Client: My target is the lysozyme inhibitor LprI N-terminal domain-containing protein from Aureimonas ureilytica: MEEPICSALGRIKVVCRLADDIEVRQDEANGEAVRLPADELDPFLFMIEEARRAVSALSELYQSTWAAEAASEVNALEQARAAKLTGDLEHEELRALICQHRAAAIAYDAAAANAGELDAPPEAAELLDIKAVQWKEASAALLSWRPSTCAGNADRIRYLFHDENGIWKDCRPTEDELTMLFASMAEVGHGG

The starting design is a 63-residue minibinder: SRTRKQRIFTYFLVFLRRKAAEGNPFLAGVDLSSADEFDFDAFYDLPEGNRLYQAFQRYLYSR

Structure prediction before any mutation:
Amino acid sequence: MEEPICSALGRIKVVCRLADDIEVRQDEANGEAVRLPADELDPFLFMIEEARRAVSALSELYQSTWAAEAASEVNALEQARAAKLTGDLEHEELRALICQHRAAAIAYDAAAANAGELDAPPEAAELLDIKAVQWKEASAALLSWRPSTCAGNADRIRYLFHDENGIWKDCRPTEDELTMLFASMAEVGHGG
Amino acid sequence: SRTRKQRIFTYFLVFLRRKAAEGNPFLAGVDLSSADEFDFDAFYDLPEGNRLYQAFQRYLYSR
């Protein structure tokens, strides 16, 4: 039950963040229509469709699970303890991914600033190449990380959009980035 | 603080300086000295500028 809810909530949060950006653009245009280029519109439409599918799956799961489930109080307590342990381990894993990504983002930014100087030596451009690859790898690791809980996924999304070094702090997600993120929230490998 | 977009554009400028140093004739008359003065939108709209940006994206992401 929690995994389908976490997936639907995560997709809805991304939709809401993108919609907020459109509202900011409309305010800047004094309420006039905002034209979205295809490289912005296609990811937005893709994400709306993914959120719709996730909500439909949740509705079906809710009906089937609720009608079939009657758990003892002892069984519920054991499930709650296992869920807490899973959440604690997940939190530690996510913190490590965020720490690595933040460090890579800072290093990439510094390397870009140095290489962008007019008289930058060739070594600065070579270092920028290395840091860009390291940032791309850290970004992919974070986007492809598979959360176990809604809280873990929500924490990742908060970092992506709101942290000073978040991938999407001041930049819209690309379609490839959104595809990677949504694949990480899929029910693939869900045994139940 | 530098946005991800500003960082990518600075990196594209560094890529263009490399291509100019390699002898790309389209870049021979292009002022690549300052990211603040470089009109990336106008450059991107030119066919060869667009092809260079696509090459830059392949350099960044398909390796």

How does it sit?

Consultant: Its first helix lies against a mostly helical patch. Residues numbered above 100 here are the target's, and the rest are the binder's. Tyr11 and Val14 cover Tyr108, Leu128 and nearby alanines, while Tyr11, Arg18 and, from helix 3, Tyr59 converge on Asp129. Arg4 and Arg17 reach target loops on either side. Every structure and change in binding I describe comes from computation rather than measurement.

Client: What does Phe9→Gln do? Phe9, in helix 1, makes no lasting target contact.

Consultant: It is predicted to be beneficial, so this variant becomes the parent sequence, the basis for further mutations. Gln9 has no steady partner either, so contacts don't explain the gain.

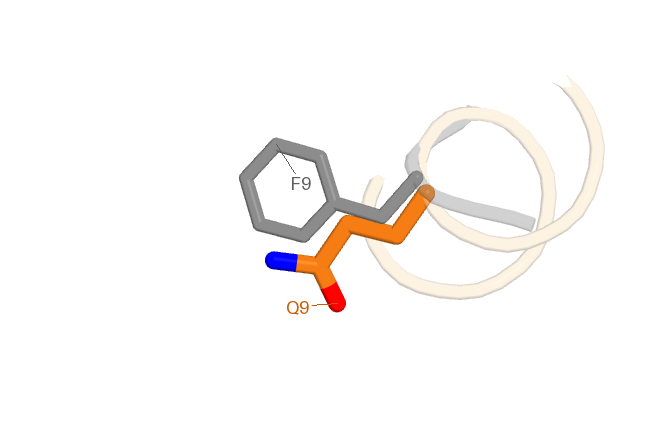
Phe9→Gln, with the old side chain gray and the new one orange; target residues, otherwise blue, are too distant to appear. Only one of the repeated predictions is pictured each time, with dashes for its possible hydrogen bonds; the text counts only contacts that most of the models share.

Client: And Arg18→Ala? Arg18 forms a salt bridge with Asp129 and hydrogen-bonds to the Ala125 backbone.

Consultant: Predicted affinity falls sharply, and no reliable pose emerges. A methyl group can make neither interaction, which probably explains the loss.

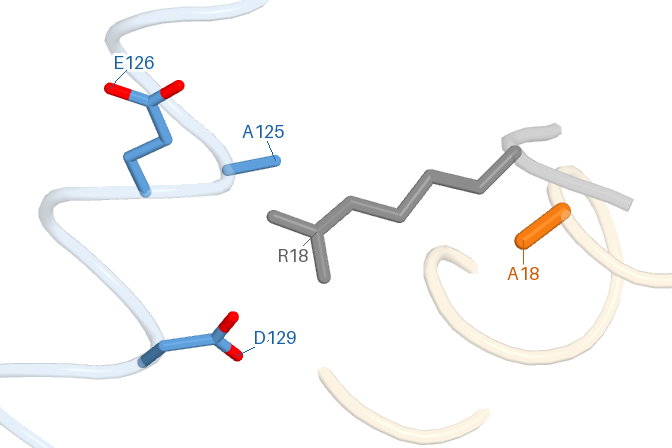
Arg18→Ala beside the target's Ala125, Glu126 and Asp129.

Client: Arg2, in the opening loop, rests on Ala113. What about Arg2→Lys?

Consultant: That variant ranks lower. Lys2 only grazes Asp109. Since the charge is retained, arginine's reach or broader tip may matter.

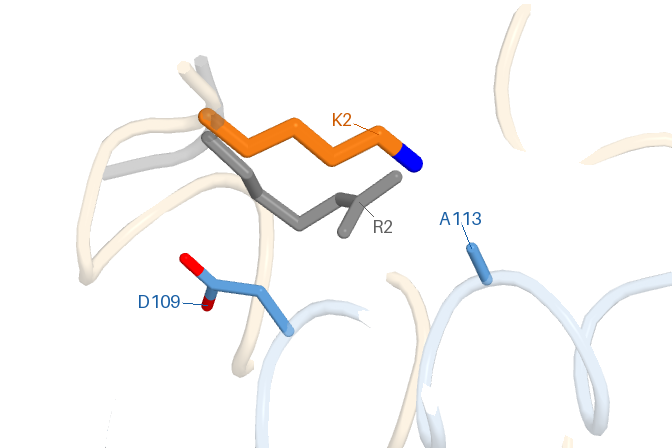
Arg2→Lys with the target's Asp109 and Ala113.

Client: Arg17 hydrogen-bonds to the backbone of Ala115, Gly116 and Glu117. How does Arg17→Asn fare?

Consultant: Predicted binding is much weaker, with no dependable placement. Asparagine is probably too short to reach the carbonyls exposed where that target helix ends.

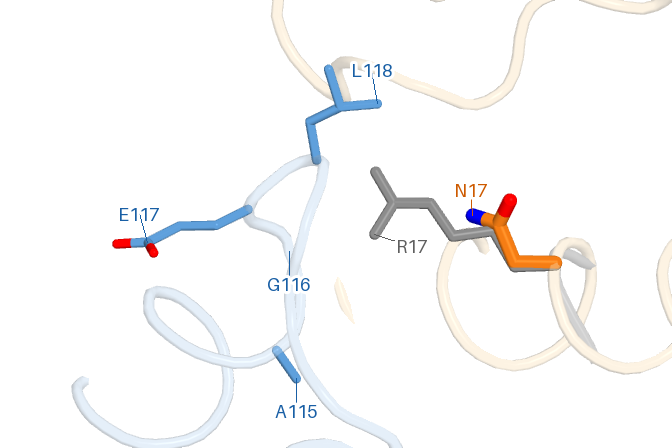
Arg17→Asn laid onto the parent's pose, near target residues Ala115 through Leu118.

Client: What about Tyr61→Trp in helix 3? Tyr61's backbone hydrogen-bonds to Lys136.

Consultant: It is predicted to be neutral, so Tyr61 stays. Trp61 merely brushes Lys136 and Asp176, suggesting the larger ring finds little to grip.

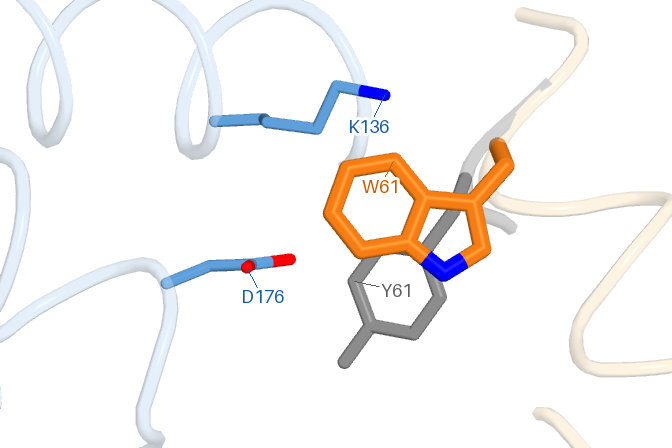
Tyr61→Trp near the target's Lys136 and Asp176.

Client: And Arg18→Lys, replacing that partner of Ala125 and Asp129?

Consultant: Predicted affinity falls. Lys18 holds no persistent contact. Taken with the alanine variant, this suggests that charge helps but arginine's length and hydrogen-bonding geometry also count.

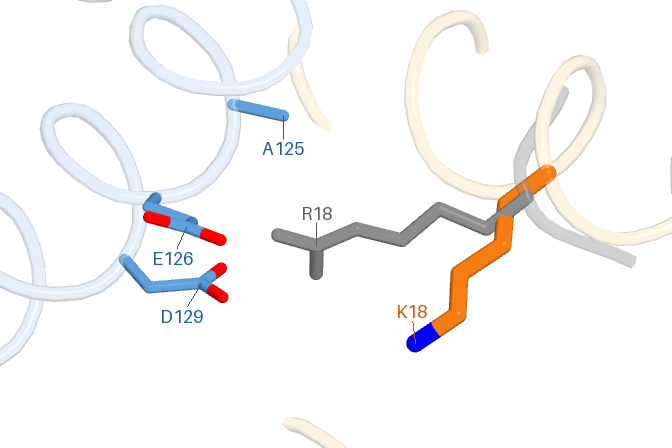
Arg18→Lys beside the target's Ala125, Glu126 and Asp129.

Client: Tyr11 lies against Tyr108, Leu128, Asp129 and Ala132, and hydrogen-bonds to Asp129. What happens with Tyr11→His?

Consultant: It ranks higher and joins the parent sequence. His11 hydrogen-bonds to both Tyr108 and Asp129 while still touching Leu128. Its compact ring, with two nitrogens, plausibly suits bridging those polar groups. Elsewhere, Tyr61 settles against Lys136, and Arg18 loses its bond to Ala125.

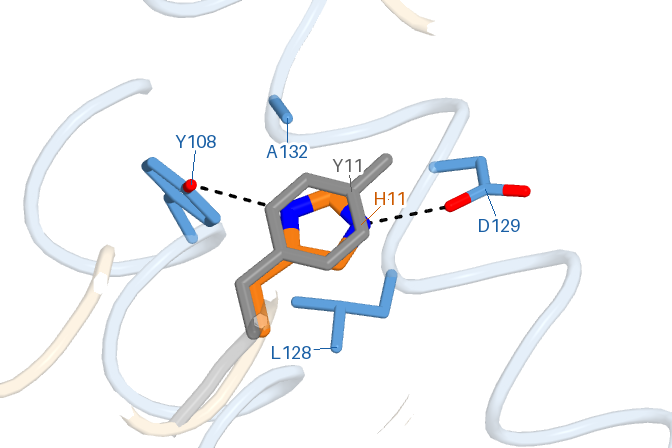
Tyr11→His among the target's Tyr108, Leu128, Asp129 and Ala132.

Client: Thr10 sits against Ala112. What does Thr10→Ser do?

Consultant: It is predicted to be strongly deleterious. Ser10 hardly reaches Ala112, and Ser33 leaves Leu118, although Ser1 gains a hydrogen bond to Glu164. Threonine's methyl group probably provides a close fit that serine cannot.

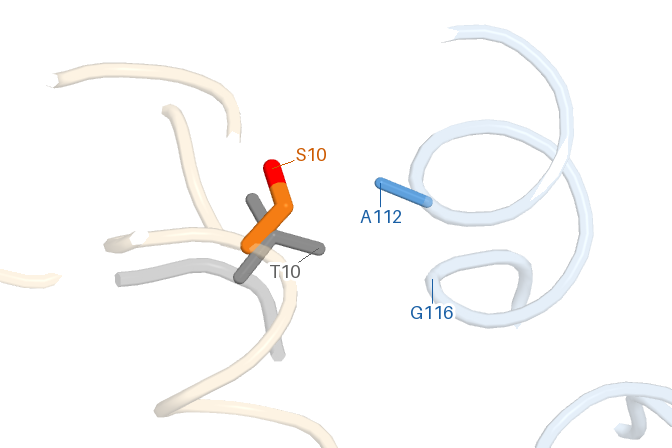
Thr10→Ser with the target's Ala112 and Gly116.

Client: Val14 nestles among Ala115, Ala125 and Leu128. How about Val14→Gln?

Consultant: The variant ranks far lower, and its pose is uncertain. A longer, polar side chain likely fits poorly in this small nonpolar space.

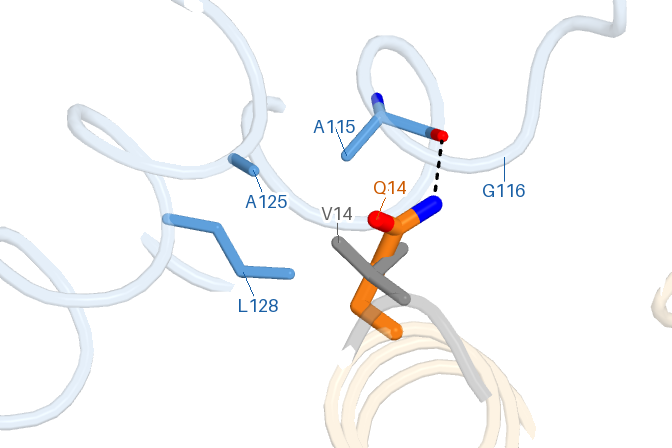
Val14→Gln among the target's Ala115, Gly116, Ala125 and Leu128.

Client: And Val14→Met, at that same spot?

Consultant: Predicted affinity falls steeply. Met14 touches only Ala125, and the binder shifts. Arg4 and Arg7 gain salt bridges to Asp109, while Arg2 and Thr3 lose contacts. Being nonpolar seems insufficient here without also being compact.

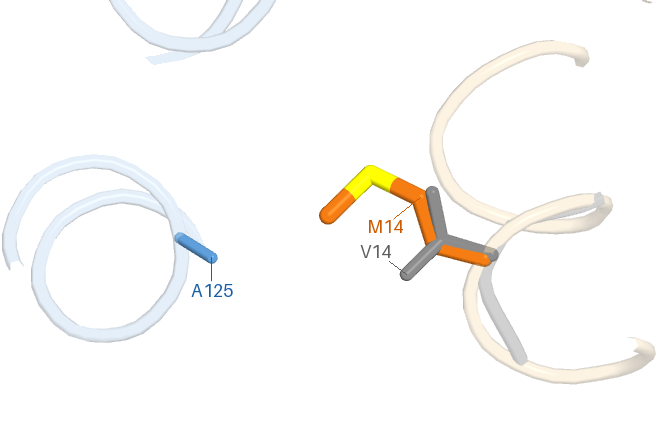
Val14→Met by the target's Ala125, with the parent laid onto the new pose.

Client: Lys5 skims Asp170 and Cys171. What about Lys5→Tyr?

Consultant: Predicted binding is weaker. Tyr5 leans on Cys171 and hydrogen-bonds to the Arg172 backbone, but Arg2 loses Asp109 and Thr3 loses Asp170. Those losses, or removing a positive charge near an acidic loop, may outweigh the new contacts.

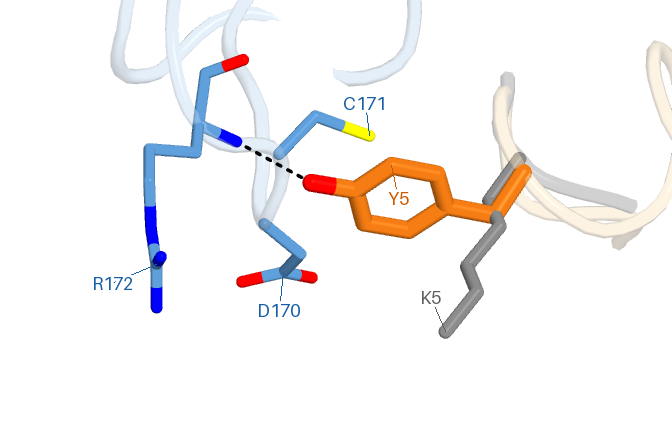
Lys5→Tyr beside the target's Asp170, Cys171 and Arg172.

Client: Arg7 lies across Tyr108 and Asp109. What does Arg7→Ala do?

Consultant: Predicted affinity rises, and Ala7 enters the parent sequence. It keeps both contacts, while Arg4 now rests on Ala105 and Tyr108 and forms a salt bridge with Asp109. Arg2 and Thr3 lose contacts, and Arg4 releases the Ile167 backbone. The benefit may come from Arg4's rearrangement more than from alanine itself.

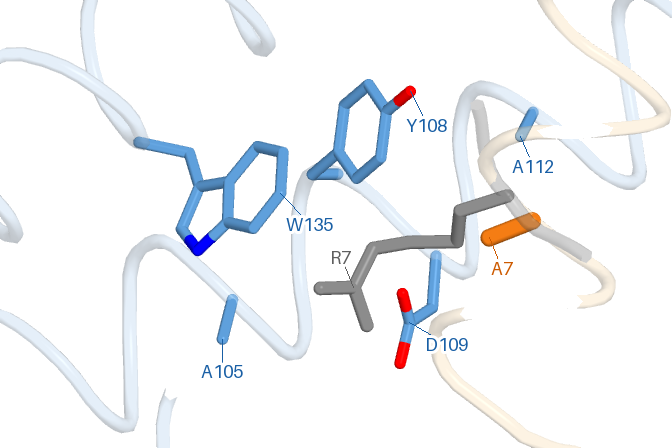
Arg7→Ala with the target's Ala105, Tyr108, Asp109, Ala112 and Trp135.

Client: Tyr61 now touches Lys136 and Thr174. How does Tyr61→Asp fare?

Consultant: Predicted binding is stronger, so the mutation is carried forward. Asp61 forms a salt bridge with Lys136, and Arg63 gains salt bridges to Glu126 and Asp129. Charge pairing apparently suits this edge better than either aromatic ring.

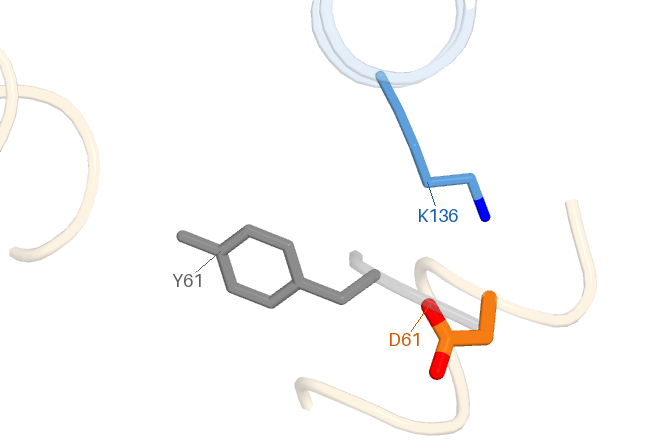
Tyr61→Asp by the target's Lys136, with the parent laid onto the new pose.

Client: Ile8 contacts Tyr108 and Trp135. What about Ile8→Trp?

Consultant: It ranks about the same, and Ile8 stays. Trp8 keeps Trp135 and trades Tyr108 for Lys136, while Arg4 loses Asp170 and Arg17 loses Leu118. The gains and losses seem to cancel.

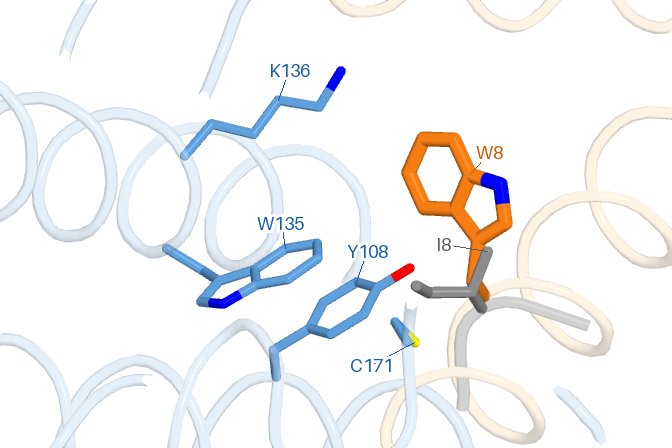
Ile8→Trp among the target's Tyr108, Trp135, Lys136 and Cys171.

Client: And Ala7→Lys, where alanine meets Tyr108 and Asp109?

Consultant: It is predicted to be neutral, so Ala7 remains. Lys7 retains those contacts and hydrogen-bonds to the Ala105 backbone. Arg2 pairs with Asp109, while Arg4 gives up its packing against Ala105, Tyr108 and Asp109 and pairs with Glu177. A long, positive side chain can thus be accommodated, perhaps through compensating contacts.

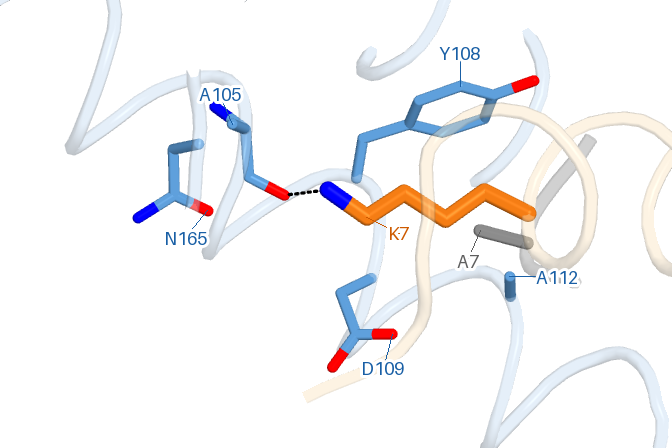
Ala7→Lys with the target's Ala105, Tyr108, Asp109, Ala112 and Asn165.

Client: His11 hydrogen-bonds to Tyr108 and Asp129 and touches Leu128. What does His11→Leu do?

Consultant: Predicted binding is far weaker, without a trustworthy pose. Unlike tyrosine and histidine, leucine has no side-chain group for hydrogen bonding, so it may cover Asp129 without satisfying it.

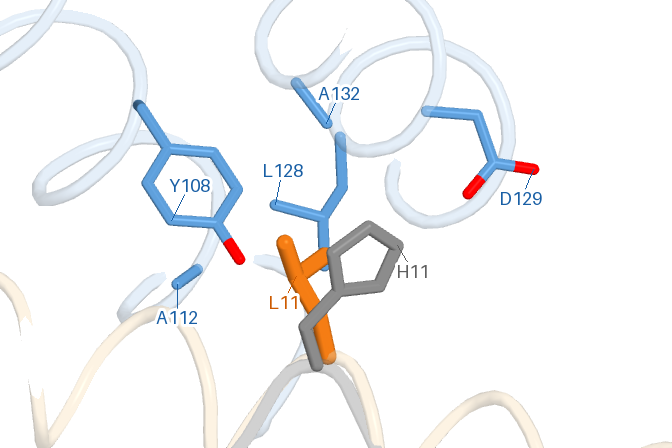
His11→Leu laid onto the parent's pose, near the target's Tyr108, Leu128 and Asp129.

Client: Which design ranks highest overall?

Consultant: The one combining Phe9→Gln, Tyr11→His, Arg7→Ala and Tyr61→Asp: SRTRKQAIQTHFLVFLRRKAAEGNPFLAGVDLSSADEFDFDAFYDLPEGNRLYQAFQRYLDSR

It ranks far higher than the start, and its interface is confidently predicted.

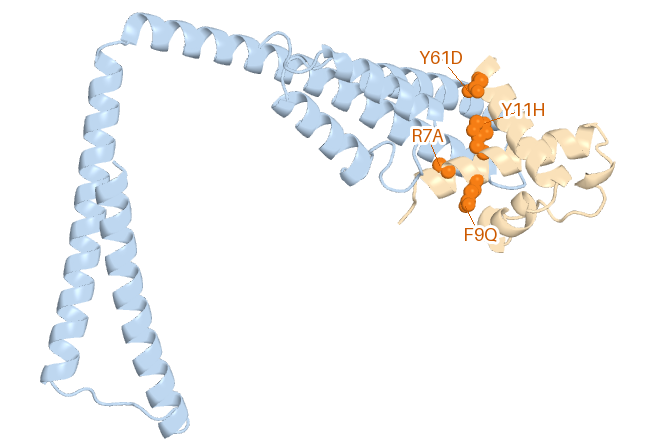
The final complex, with the target pale blue, the binder pale orange and the mutated side chains as orange spheres.

Client: So what does this target want from a binder?

Consultant: The predictions favor a helix with a close-fitting center and precisely placed polar groups. Thr10 suits Ala112, and compact, nonpolar Val14 suits Ala115 and Ala125. Position 11 favors a hydrogen-bonding ring, particularly histidine linking Tyr108 and Asp129. Arginine is preferred at 17 for the backbone around Gly116, and at 18 for Asp129, which Tyr59 and Arg63 also engage.

Toward the edges, the predictions favor Arg4 pairing with Asp109 and Asp61 with Lys136. Position 7 does better with alanine than arginine and tolerates lysine, while position 8 accepts isoleucine or tryptophan against Trp135. The predictions argue against shortening the arginines at 2, 17 or 18, removing Thr10's methyl, lengthening Val14, placing tyrosine at 5, or making position 11 purely nonpolar.